Designing a minibinder against a Flavobacterium DUF4488 protein

The starting design is a 65-residue binder with three helices, set against a DUF4488 domain-containing protein from Flavobacterium. Every structure and binding outcome here is a computer prediction, not a measurement.

Target sequence: MNFTKNIFIGILFLYITTMSSQTTTSYLETNIQQHIVNKYWSNEAGTTGKVVLYFGQNQLSTYINQKKFGSGNYYFTNISCNDSSSIFDNSKIGNSSSGNYIKTDRYCYLIEISTNLQQIRMKKSYDNKWQTFYLLNNPNLPN

Starting binder sequence: MDEVIELLIELFKSLKDIDFLPAIMAALDILEEIEKEFPNGGSEEEIRKEIRKKYEEIKEKYEKQ

Predicted structure:
Amino acid sequence: MNFTKNIFIGILFLYITTMSSQTTTSYLETNIQQHIVNKYWSNEAGTTGKVVLYFGQNQLSTYINQKKFGSGNYYFTNISCNDSSSIFDNSKIGNSSSGNYIKTDRYCYLIEISTNLQQIRMKKSYDNKWQTFYLLNNPNLPN
Amino acid sequence: MDEVIELLIELFKSLKDIDFLPAIMAALDILEEIEKEFPNGGSEEEIRKEIRKKYEEIKEKYEKQ
């Protein structure tokens, strides 16, 4: 085996993968809630997707297949939380802080917004995989 | 496929101590995996079997918490 040829092939492959990863979206962790609330977020870019989230002042609403599925109380918080140790604080509903955690009744999610403000991503703190939602302008969704 | 996401969300919501948001997030994870495994579609029967398999794997994770 020609060791020098294998090194060159490996380096070229690394450059190609590196260039591809340089097009990734950058995300913000601070001062994000004003850009997220009162807006619709679709799981599919450029269209009303199978799932749409609406972050209201007091309640997070979900739409499944363009029908309102439900809503629940939530708030933004800057206090790190996870599902096992977090307690829902009713006094924080509608009085969100400038944090990058979403607290629901029993669950806590990291949330971040892209620097162009067109995408949000969410995950549980212990997960390695983000779920991305795209800003949806003027959707025709029922109340 | 639209009815599949509703079925998945209903299945995850039936698990004790799960809220609607975690159910939705789990359902989206499954659908993304299915789209990768069946990029040209496939028989509905094969897809439903694989979805059920992935649901059972995630259900087991939630029951360990």

The binder's second helix lies across the target's strands, where binder F20, L21, P22, I24, M25 and L28 meet a largely hydrophobic surface that includes target V51, L60, Y109, M122 and F133. The first helix runs beside target I64, N65 and F69, and the loop between the two helices reaches target R106 and Y107. Each step applies one or more swaps to the current lead, the best design so far, and is compared with it.

1. Does L28Q damage binding to the target? Prediction: it does, and binding suffers. In the second helix, binder L28 rests against target N43, V51, Q131 and F133. With glutamine there, the binder has no reliable modelled placement, so the new contacts are unknown. A polar amide is probably a poor substitute for leucine beside the valine and phenylalanine. The starting design remains the current lead.

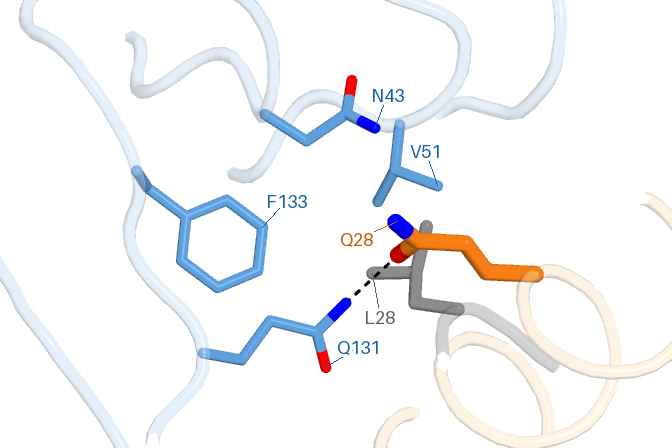
L28Q beside target N43, V51, Q131 and F133, with the old side chain gray, the new one orange and target residues blue. Each close-up shows one of several predicted models, with close polar atoms joined by dashes; the text counts only contacts that most of the models share.

2. Are E6A, D17S and L21F together bad news for binding? Prediction: yes, binding weakens. Before the swaps, binder E6 in the first helix hydrogen-bonds to target N65, D17 in the loop forms a salt bridge with target R106, and L21 in the second helix touches target L60 and Y109. Afterwards, how the binder sits is uncertain. Lost polar contacts or a bulky ring could be responsible, but the effects cannot be separated. None of these swaps is kept.

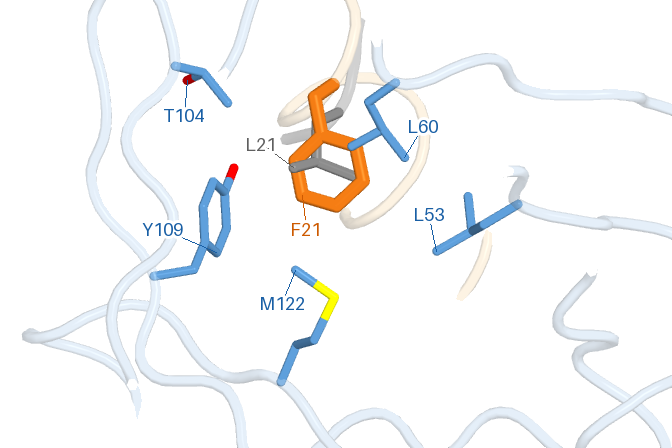
L21F with target L53, L60, T104, Y109 and M122.

3. Does M1Y make the binder hold the target better? Prediction: no, binding stays about the same. M1, at the tip of the binder, only grazes target K50, and tyrosine finds no lasting partner. An aromatic ring seems to add little this far out, and the swap is dropped.

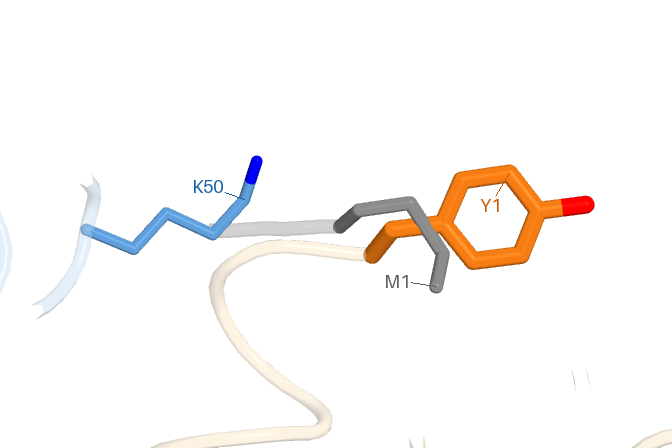
M1Y near target K50.

4. Does K13R harm binding? Prediction: it doesn't, and binding is stable. At this first-helix position, lysine and arginine both lie against target F69. Each offers the ring a long chain with a positive tip, which may make them interchangeable. The current lead keeps K13.

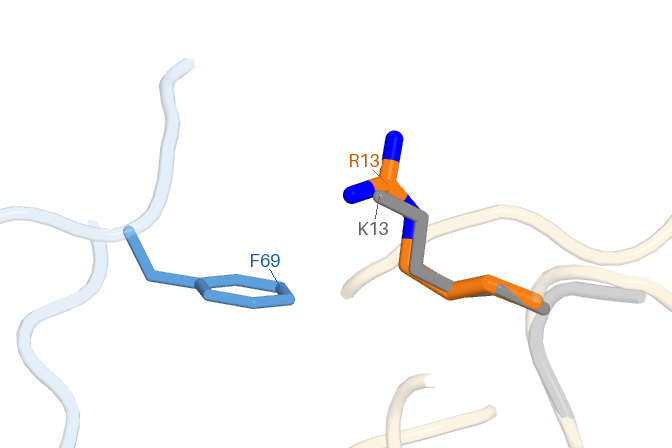
K13R beside target F69.

5. Is P22A bad news for binding? Prediction: no, binding rises sharply. Near the start of the second helix, binder P22 presses against target Y107 and Y109. Alanine keeps the Y107 contact and makes a backbone hydrogen bond to Y109, while binder D19 also gains a hydrogen bond to that tyrosine. Proline lacks a backbone NH, so removing its ring plausibly frees a donor and lets Y109 settle against the helix. This design becomes the current lead.

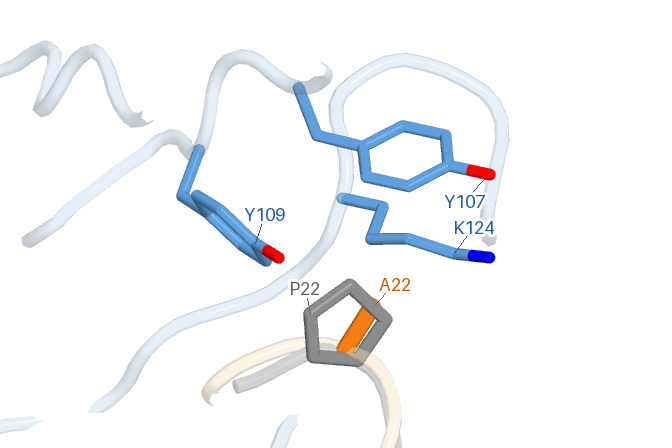
P22A with target Y107, Y109 and K124.

6. Do I9L, D17N and L28H together improve binding? Prediction: no, the design binds worse. In the first helix, binder L9 keeps isoleucine's contacts with target I64 and F69. In the loop, N17 trades the salt bridge with target R106 for a hydrogen bond. In the second helix, H28 hydrogen-bonds to target N43 but leaves target Q131 and F133. A cost for polarity at position 28 would agree with step 1, though no single swap can be blamed. All are discarded.

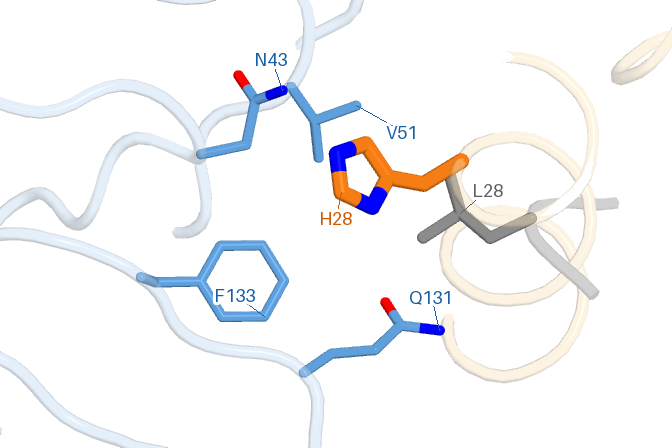
L28H with target N43, V51, Q131 and F133.

7. Does E10L damage binding? Prediction: it doesn't, and binding holds steady. Binder E10 in the first helix already touches target F69, and leucine does the same. Extra hydrophobicity apparently buys nothing on this side of the ring, so E10 stays.

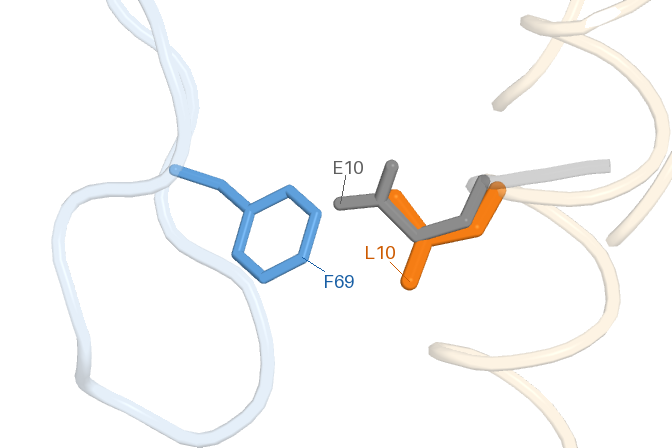
E10L beside target F69.

8. Is E33Y bad news for binding? Prediction: no, it is roughly neutral. Binder E33, far along the second helix, only brushes target K129, and tyrosine makes no consistent contact with the target. The position looks peripheral, and the current lead is unchanged.

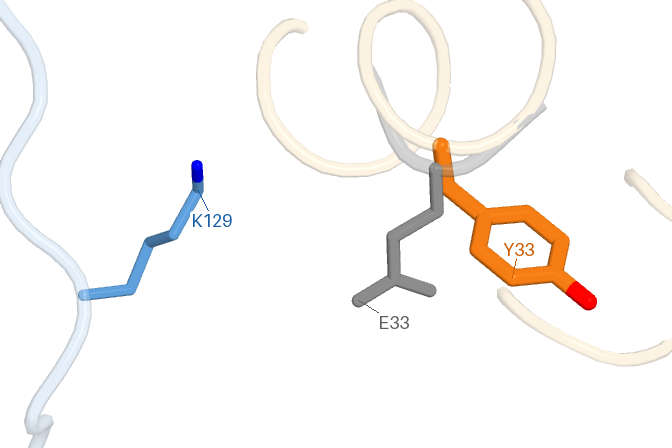
E33Y near target K129.

9. Does D19N make the binder hold the target better? Prediction: no, it binds much worse. Binder D19, in the loop just before the second helix, hydrogen-bonds to target T104 and Y109 and lies against target Y107. Asparagine keeps T104 and Y107 but loses the bond to Y109, and the backbone bond between binder D17 and target Y107 also goes. The two side chains are nearly the same size, which suggests that the charged carboxylate, a strong acceptor for hydroxyl groups, is what matters. D19 is retained.

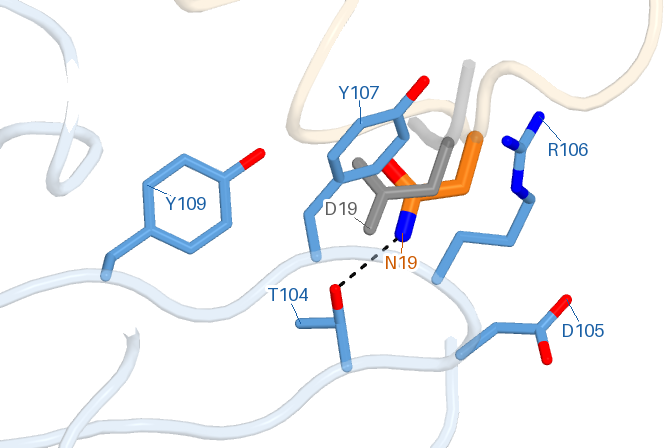
D19N with target T104, D105, R106, Y107 and Y109.

10. Does L21Y harm binding? Prediction: it does, and binding falls. Binder L21 nestles among target L60, Y109 and M122. Tyrosine reaches target T104 and hydrogen-bonds to the backbone of target L60 and G72, but gives up M122. Binder I9 and K13 also lose touch with target F69. The larger ring may disturb the fit by more than its hydrogen bonds repay. The swap is rejected.

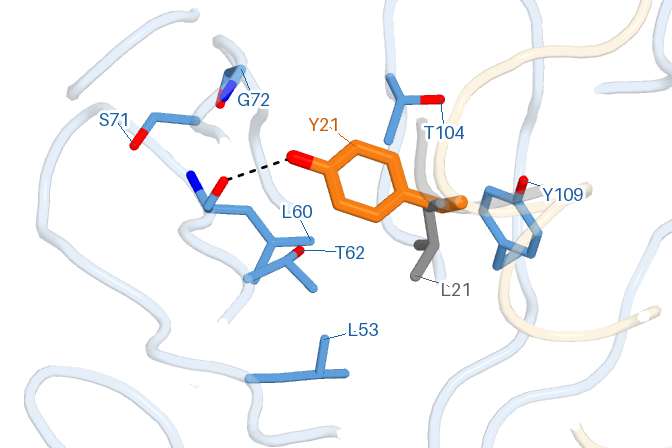
L21Y with target L60, T62, G72, T104 and Y109.

11. Is I9A bad news for binding? Prediction: no, binding improves. Binder I9 touches target I64 and F69, whereas alanine touches only F69. Meanwhile, binder F20 gains contact with target F69 and G70. A smaller side chain on the first helix may give the neighboring surfaces room to fit together. This design, carrying P22A and I9A, is now the current lead.

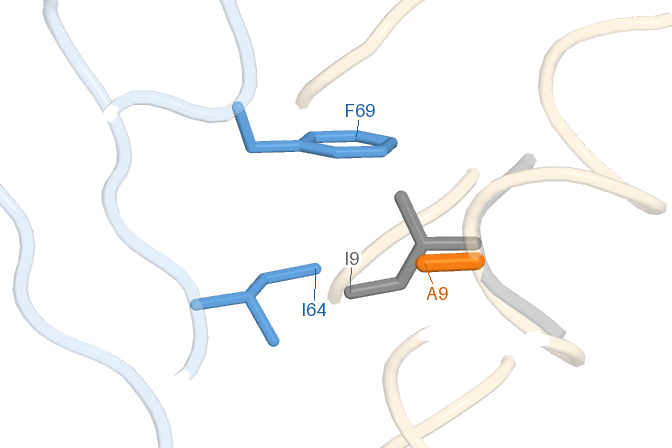
I9A with target I64 and F69.

12. Does A9E improve binding? Prediction: no, binding drops steeply. Glutamate touches target I64 in place of F69. Binder E10 and K13 lose F69 as well, although binder K16 and A23 pick it up. A longer, charged side chain probably sits badly between these hydrophobic target residues, consistent with the preference for a small nonpolar one in step 11. A9 stays.

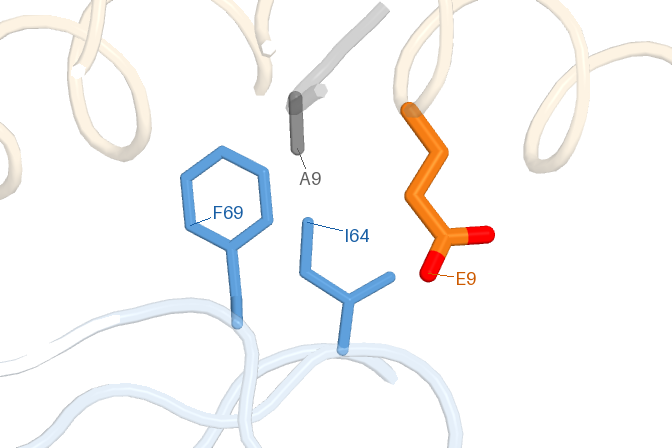
A9E with target I64 and F69, the old binder overlaid on the new pose.

13. Does M25E damage binding? Prediction: it does, and severely. From the middle of the second helix, binder M25 reaches target Y109, M122 and Q131. Glutamate manages only a faint contact with Q131, and the binder shifts on the target. The likely cause is that a flexible, oily side chain suits this patch, while a carboxylate is costly to take out of water. The current lead keeps M25.

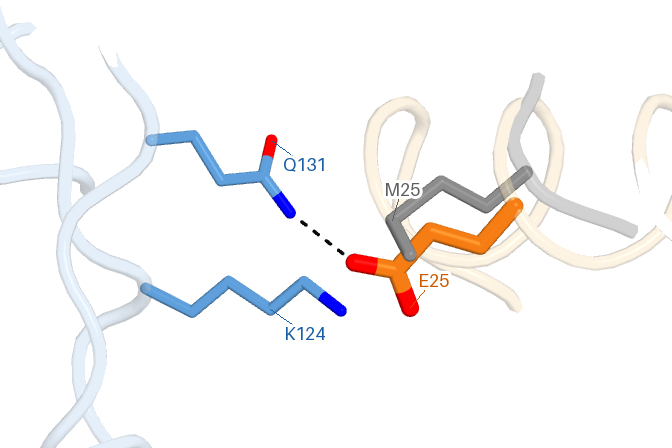
M25E with target K124 and Q131, the old binder overlaid on the new pose.

14. Is F20P bad news for binding? Prediction: no, binding hardly changes. Binder F20 covers target L60, T62 and the strand from F69 to G72. Proline keeps all of these except L60. It is often tolerated at the start of a helix, and its compact ring may lie well against the glycine-rich strand. The salt bridge between binder D17 and target R106 disappears without an evident net cost. With no clear gain, F20 stays.

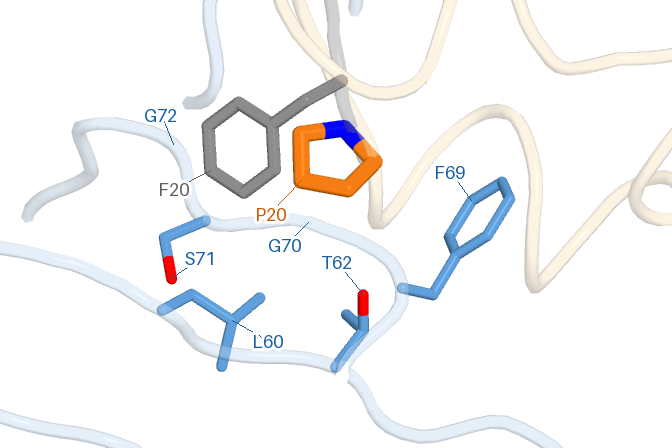
F20P with target L60, T62, F69, G70, S71 and G72.

15. Do L21V, I24T and Y62E together make the binder hold the target better? Prediction: yes, binding goes up. In the second helix, V21 keeps leucine's contacts with target L60 and Y109. Binder T24 keeps isoleucine's contacts with target V51, T62 and I64, loses F69, and adds a hydrogen bond to target T62. In the third helix, binder Y62 touches target Y107 and K124 and hydrogen-bonds to the lysine, whereas E62 hydrogen-bonds to Y107 instead. Smaller side chains and well-placed polar groups may both help, but the credit belongs to the set. All three swaps join the current lead.

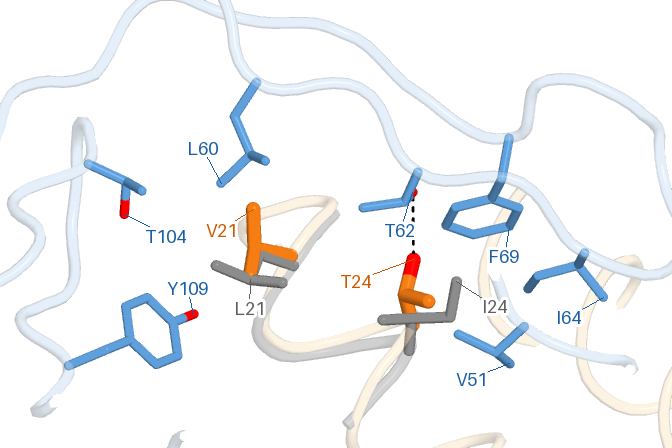
I24T and L21V with target V51, L60, T62, I64, F69 and Y109.

16. Does A27I harm binding? Prediction: it does, by a wide margin. Binder A27 in the second helix lightly meets target I64. Isoleucine makes fuller contact, but the binder moves: its D2 loses a salt bridge to target K50, and its I5 leaves target K50 and I64. The branched side chain probably acts as a wedge where there is little room. The swap is not kept.

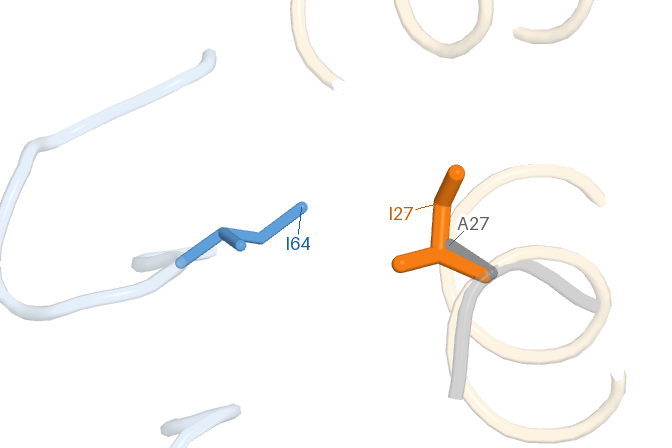
A27I beside target I64, the old binder overlaid on the new pose.

The best design overall comes from step 15 and carries I9A, L21V, P22A, I24T and Y62E. It is predicted to bind far better than the starting design, and its interface is modelled with confidence.

Final binder sequence: MDEVIELLAELFKSLKDIDFVAATMAALDILEEIEKEFPNGGSEEEIRKEIRKKYEEIKEKEEKQ

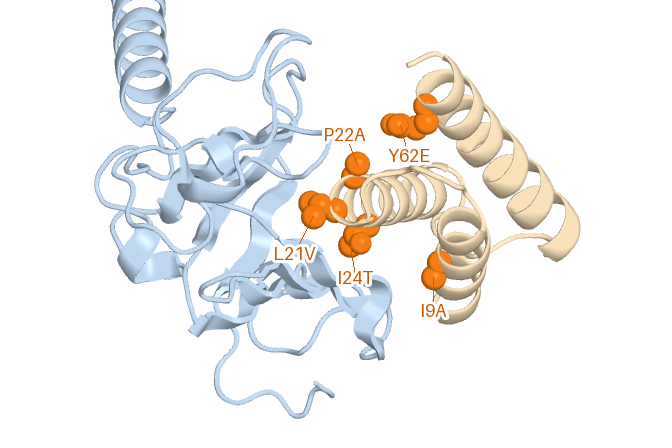
The whole final complex, with the target pale blue, the binder pale orange and the side chains that differ from the start as orange spheres.

So what does this target want from a binder? The predictions favor a close-fitting second helix with hydrophobic anchors: methionine at binder position 25 against target Y109 and M122, and leucine at 28 against target V51 and F133. Just before that helix, they favor aspartate at 19, bonded to target T104 and Y109, and within it alanine at 22, whose backbone can also bond to Y109.

They favor small side chains at binder positions 9 and 27, near target F69 and I64. Position 20 accepts phenylalanine or proline over the glycine-rich strand, and position 21 suits a modest aliphatic side chain. Valine at 21, threonine at 24 and glutamate at 62 are supported only as a group. Binder positions 1, 10, 13 and 33 appear indifferent to the swaps tried.

The predictions argue against glutamate at binder positions 9 and 25, a polar side chain at 28, loss of the carboxylate at 19, proline at 22, and added bulk at 21 or 27.